# Mutating a nanobody against a secreted protein/lipoprotein

Target, a secreted protein/lipoprotein: MAGAGACDAGNTGQEPSPTTSVSVSTPSQDPRGAAEGAALDVYRGMWAAYAKAGLTANPDEPDLSRFASDGALKTLRNGLATYRSKKQVLKGKYVLDPQATDVALNASPATVTVTDCIDDSAFLVYNLAGKPINDVPGGRRSARATVTDLEAGGWKVTGFGVQDVGSC

Starting nanobody binder, numbered sequentially rather than by an antibody scheme: EVQLVESGGGLVQTGDSLRLSCAASGSVDDTFAIAWFRQAPGKQRELVARVNRVGSLGYADFAKVRFTISRDTAKQTVYLQMSSLRPEDTAVYYCAVMFWHPWYWGQGTQVTVSS

All structures and outcomes here are computed, not measured, with each effect drawn from a comparison of predicted interfaces.

## Step 1

What does F32->V do in the binder's CDR1?

The variant ranks lower than the starting design, which stays the running best. F32 rests against target F160 and G161, whereas with valine the complex cannot be modelled reliably. The shorter side chain may fail to reach this nonpolar patch.

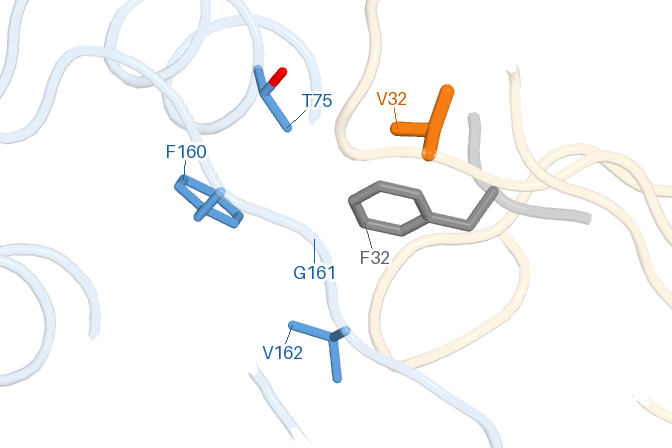
F32->V near target T75, F160, G161 and V162, with the old side chain gray, the new one orange and target residues blue. Each close-up shows one of several predicted models, with close polar atoms joined by dashes; a bond that most other predictions lack is treated as absent in the text.

## Step 2

How does F99->K fare in CDR3?

The calculation disfavors it. Binder F99 lies along a target helix at N78, G79 and T82, and the lysine variant has no dependable placement. That stretch offers no acidic partner, so covering it with a positive charge is probably costly.

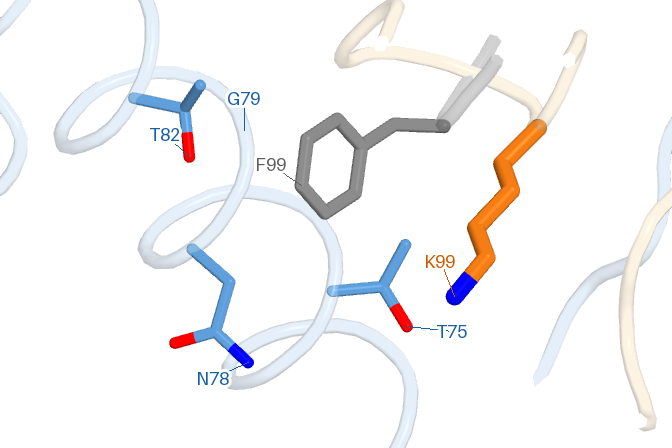
F99->K beside target T75, N78, G79 and T82.

## Step 3

What follows from R50->Q in the binder's CDR2?

This mutation is predicted to diminish binding. The arginine lies against target D164 and forms a salt bridge with it. Neutral glutamine cannot keep that charge pairing, a likely reason why no convincing complex emerges.

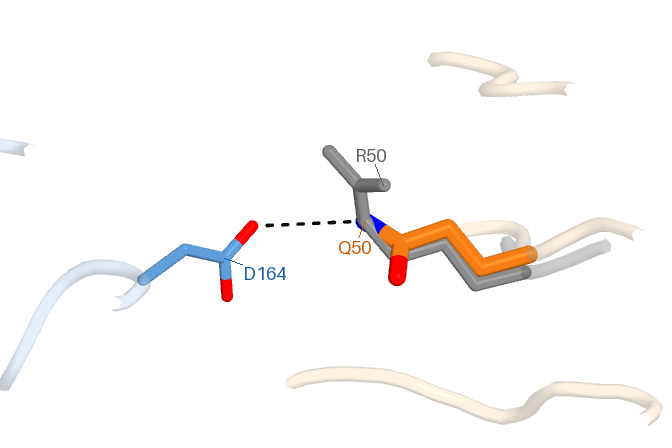
R50->Q opposite target D164.

## Step 4

Where does F32->I + F99->Y + H101->Y place the binder?

It ranks below the running best. Besides altering both phenylalanines already discussed, it replaces H101, which touches target D120 and G138 and hydrogen-bonds to R141. The new arrangement is too uncertain to interpret, and no single mutation can be blamed.

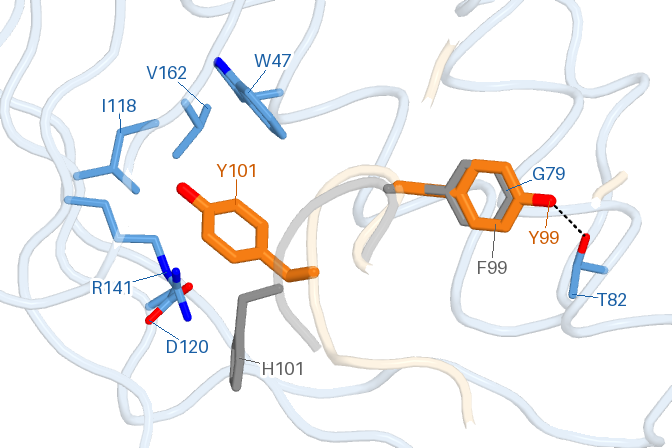
H101->Y and F99->Y among target W47, G79, T82, I118, D120, R141 and V162.

## Step 5

What is the effect of Y104->I in CDR3?

The design ranks far higher and becomes the running best. Isoleucine meets the same target residues as tyrosine: T82, Y83 and K86. Elsewhere, binder D30 gains a salt bridge to target K74 and binder W105 a backbone hydrogen bond to K86, while binder F99 leaves T82. A compact, branched side chain may let the binder settle better against this helix.

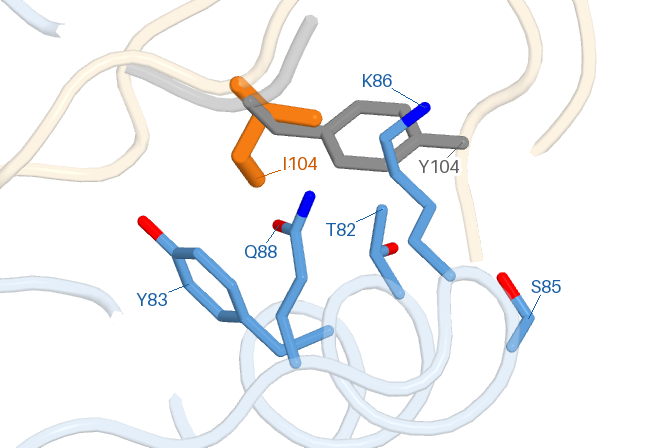
Y104->I against target T82, Y83, S85, K86 and Q88.

## Step 6

With I104 in place, how does T31->S in CDR1 compare?

It is strongly disfavored. Neither threonine nor serine holds a steady contact with the target, yet binder S27 loses target N78, and binder D30 loses both its salt bridge to K74 and its hydrogen bond to N78. The effect looks indirect: in this design, threonine's methyl group may help shape the loop.

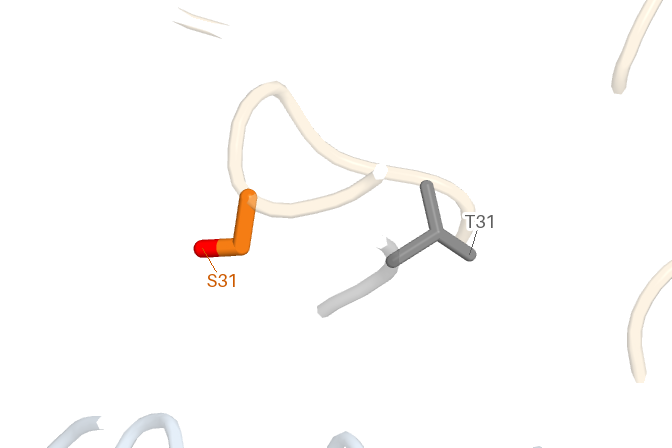
T31->S, with the old binder laid onto the new pose and no target residue close enough to draw.

## Step 7

What happens to the binder with A33->S + N52->F + F99->G?

The combination is predicted to be very harmful. A33 and N52 have no lasting target contacts, F99 covers target N78 and G79, and the variant cannot be placed with confidence. Glycine removes that cover and could loosen CDR3, though the other mutations may contribute.

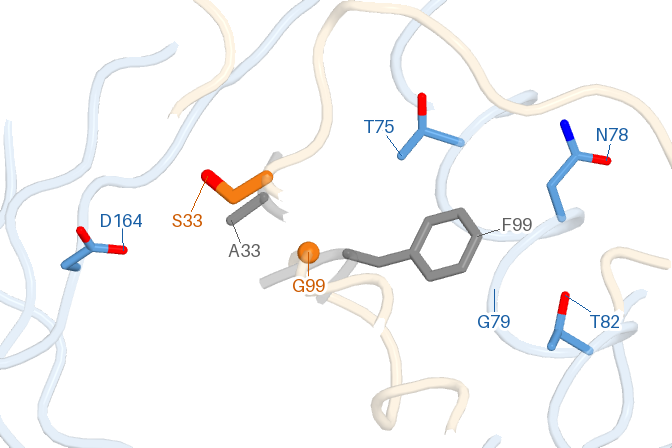
F99->G and A33->S, with the variant laid onto the earlier design's pose, near target T75, N78, G79, T82 and D164.

## Step 8

How does the calculation treat W103->N in CDR3?

It ranks the variant far lower. Tryptophan only grazes target Y83, D135 and V136, and asparagine grazes Y83 alone. However, the binder shifts, and its S27 and D30 lose their hold on target N78 and K74. The large ring may therefore support the binder's orientation despite making little direct contact.

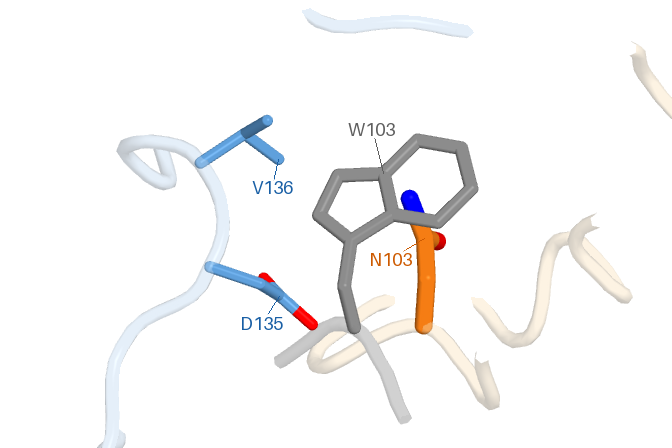
W103->N near target D135 and V136.

## Step 9

What does P102->G do in the same loop?

Predicted binding diminishes. Proline sits against target F123, L124 and V125 and makes a backbone hydrogen bond to Y83. Glycine merely brushes D120, N134 and R141, although binder F99 regains target T82. Proline probably supplies both a nonpolar surface and a backbone held in position for the hydrogen bond.

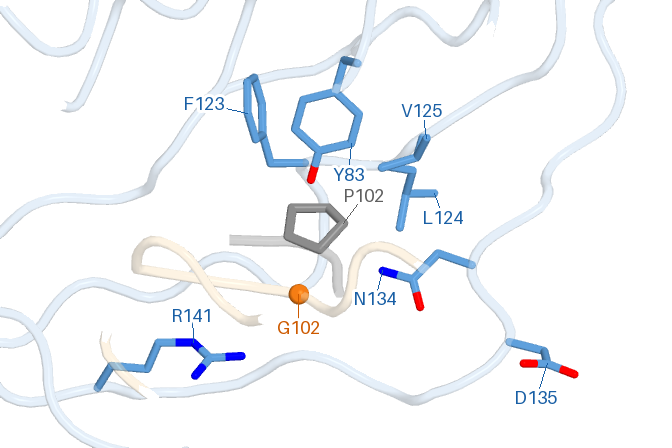
P102->G among target Y83, F123, L124, V125, N134, D135 and R141.

## Step 10

Does H101->R change the binder's standing?

It is predicted to be harmless but no real help, so histidine stays. H101 now only skims target Y94, D120 and F123. Arginine contacts D120 and R141, forms salt bridges with D120 and D135, and hydrogen-bonds to the backbone of F123 and V136, while binder W100 loses target T75. The cost of stripping water from charged groups, close to the target's positive R141, may cancel these gains.

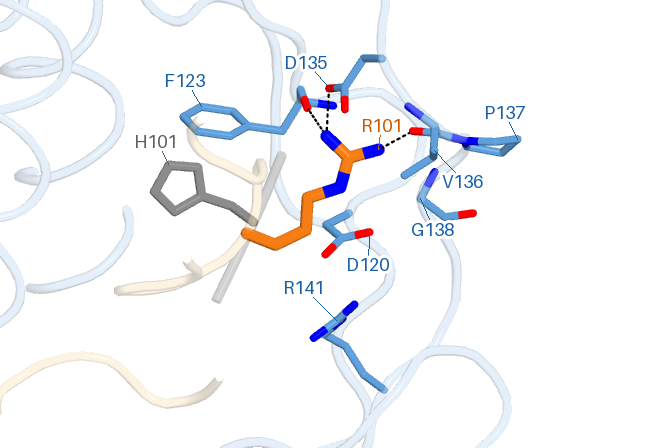
H101->R with target D120, F123, D135, V136 and R141.

## Step 11

How does the binder fare with T31->S + W100->M + H101->F?

It ranks higher, and all three mutations enter the running best. W100 contacts target W47, Y50, T75, L76, Y94, F160 and V162, with a hydrogen bond to Y94. Methionine keeps most of this largely aromatic pocket, giving up Y94 and V162 and adding G79. Where histidine made only glancing contact, F101 nestles against target W47, Y50, I118, D120, F123 and R141, with a backbone hydrogen bond to Y50.

Binder S31 lightly touches target T75 and N78, and binder F99 gains T75, but the S27 and D30 contacts vanish as in step 6. Flexible methionine may make room for the phenyl ring, though neither change is isolated. T31->S, disfavored alone, may simply be carried along.

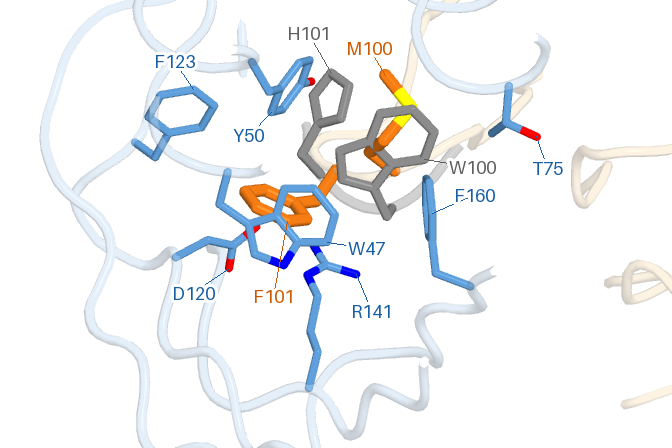
W100->M and H101->F among target W47, Y50, T75, D120, F123, R141 and F160.

## Step 12

What comes of D29->G + P102->S + I104->T in the binder?

The calculation strongly disfavors the set. Glycine loses D29's faint contact with target K74. Serine still hydrogen-bonds to target Y83 but abandons F123 and V125, while threonine keeps T82 and K86 without Y83.

Binder F101 also loses its hydrogen bond to target Y50, and binder R45 and M100 lose V136 and G79, respectively. Renewed contacts from binder D30 and F32 do not compensate. Reduced nonpolar contact at 102 and 104 is a plausible cause, consistent with step 9.

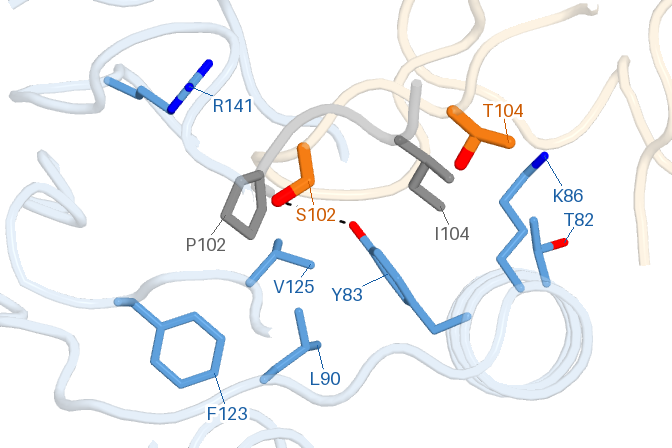
P102->S and I104->T near target T82, Y83, K86, L90, F123 and V125.

## Step 13

Where does F99->M in CDR3 rank?

It comes out about level with the running best and is not kept. Methionine retains target N78, G79 and T82 but not T75. Binder E1 and S27 gain backbone hydrogen bonds to target N78, and binder R53 reaches G161. An aromatic ring thus seems dispensable here when another hydrophobic side chain replaces it.

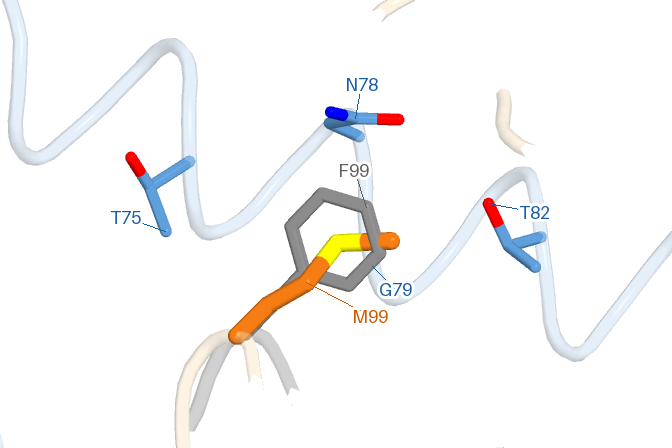
F99->M along target T75, N78, G79 and T82.

## Step 14

What does F99->L do at that position?

Leucine is predicted to boost binding and joins the running best. Of phenylalanine's target partners, T75, N78, G79 and T82, it keeps only N78. Binder E1 and S27 gain backbone hydrogen bonds to N78, binder F32 gains V162, and binder M100 loses G79.

A compact hydrophobic residue may let its neighbors fit better. Methionine gains the same hydrogen bonds without ranking higher, however, so the contacts do not fully explain the result.

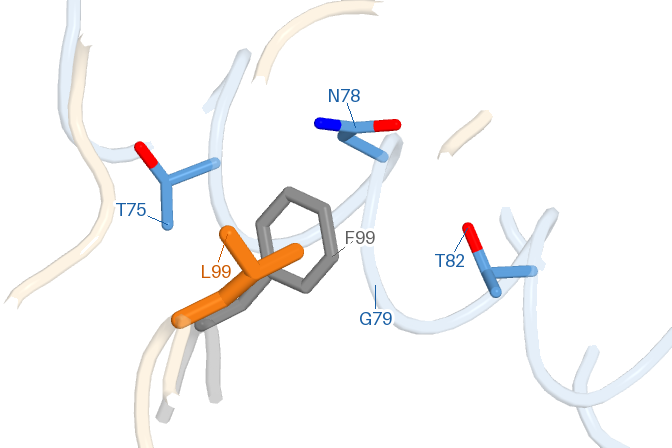
F99->L along target T75, N78, G79 and T82.

## Step 15

How does the binder respond to D30->S + F32->A + L99->G?

It ranks far lower. In the running best, D30 brushes target T75, F32 meets V162 and L99 meets N78. Shrinking all three leaves no trustworthy model of the complex. Lost hydrophobic bulk would fit steps 1 and 7, but the effects cannot be separated.

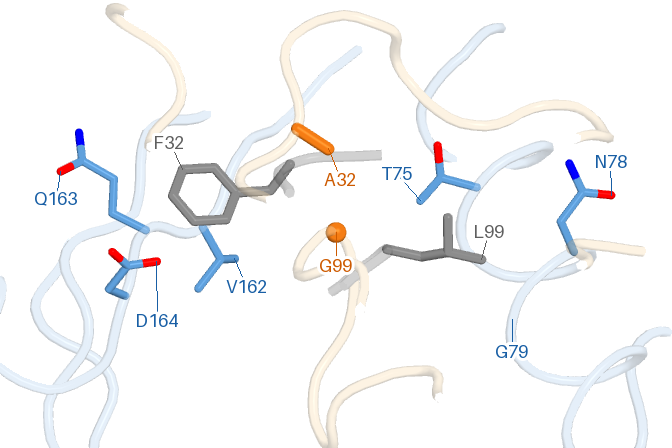
L99->G and F32->A near target T75, N78, G79, V162, Q163 and D164.

## Step 16

What is predicted for the binder with F32->T + R50->K + F101->Y?

Binding is expected to diminish sharply. Threonine hardly reaches target V162, and lysine keeps the salt bridge to D164 without arginine's broader contact. Tyrosine stays by target D120 and R141 and makes backbone-mediated hydrogen bonds with Y94 and G138, but loses W47, Y50, I118, F123 and V162. Binder Q39 and R45 also let go of target N134.

The added hydroxyl may draw the ring out of its nonpolar pocket, although this step does not test it alone.

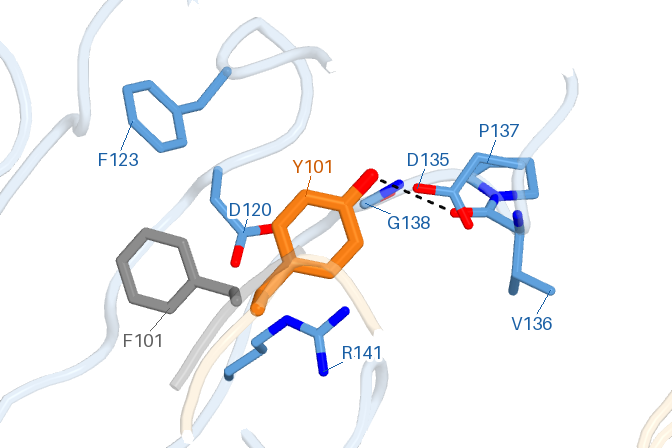
F101->Y with target D120, F123, D135, V136, G138 and R141.

## Step 17

How does S27->Q + L99->Q + P102->M affect the binder?

It is heavily disfavored, leaving the running best unchanged. S27 and L99 both engage target N78, while P102 contacts Y83, F123 and V125. The variant's placement is too doubtful to show new contacts. A polar residue at 99 and the loss of proline's rigidity are both possible causes.

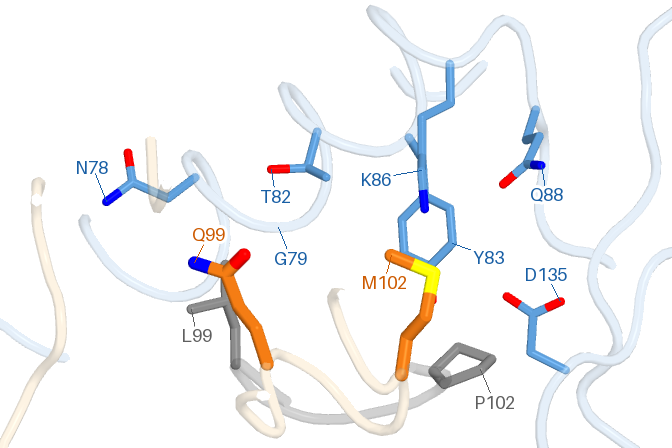
P102->M and L99->Q near target N78, G79, T82, Y83, K86, Q88 and D135.

## What the predictions favor

The best design overall comes from step 14. It carries T31->S + F99->L + W100->M + H101->F + Y104->I and ranks far higher than the start, with a confidently predicted interface.

Its sequence: EVQLVESGGGLVQTGDSLRLSCAASGSVDDSFAIAWFRQAPGKQRELVARVNRVGSLGYADFAKVRFTISRDTAKQTVYLQMSSLRPEDTAVYYCAVMLMFPWIWGQGTQVTVSS

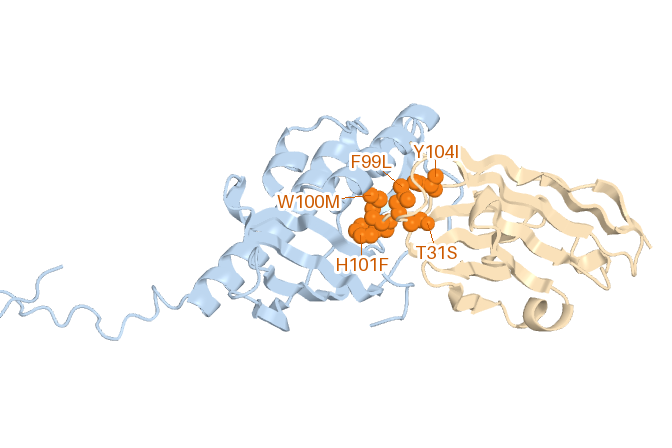
The whole final complex, with the target pale blue, the binder pale orange and side chains that differ from the start as orange spheres.

The predictions favor a hydrophobic CDR3 at the center of the interface. Binder M100 and F101, introduced together, fill the target pocket around W47, Y50, F123 and F160. Against the helix spanning target N78 to Y83, compact aliphatic residues are preferred to the original rings: leucine at binder 99 and especially isoleucine at 104. Proline is favored at 102, beside target Y83, F123 and V125, as is tryptophan at 103 despite its scant contact.

Around this core, the calculation favors keeping binder F32 near target V162 and binder R50 paired with D164. The binder's framework also takes part, with E1 and V2 on the helix and F37, Q39, R45 and W105 on the target's N134 to V136 loop.

The predictions argue against lysine at binder 99, glycine at 102, valine at 32, glutamine at 50, asparagine at 103 and T31->S on its own. Glycine or glutamine at 99 and tyrosine at 101 appear only in disfavored combinations, so the case against them is weaker. Extra salt bridges at 101 bring no predicted gain, suggesting that nonpolar fit matters more in that pocket than added charge.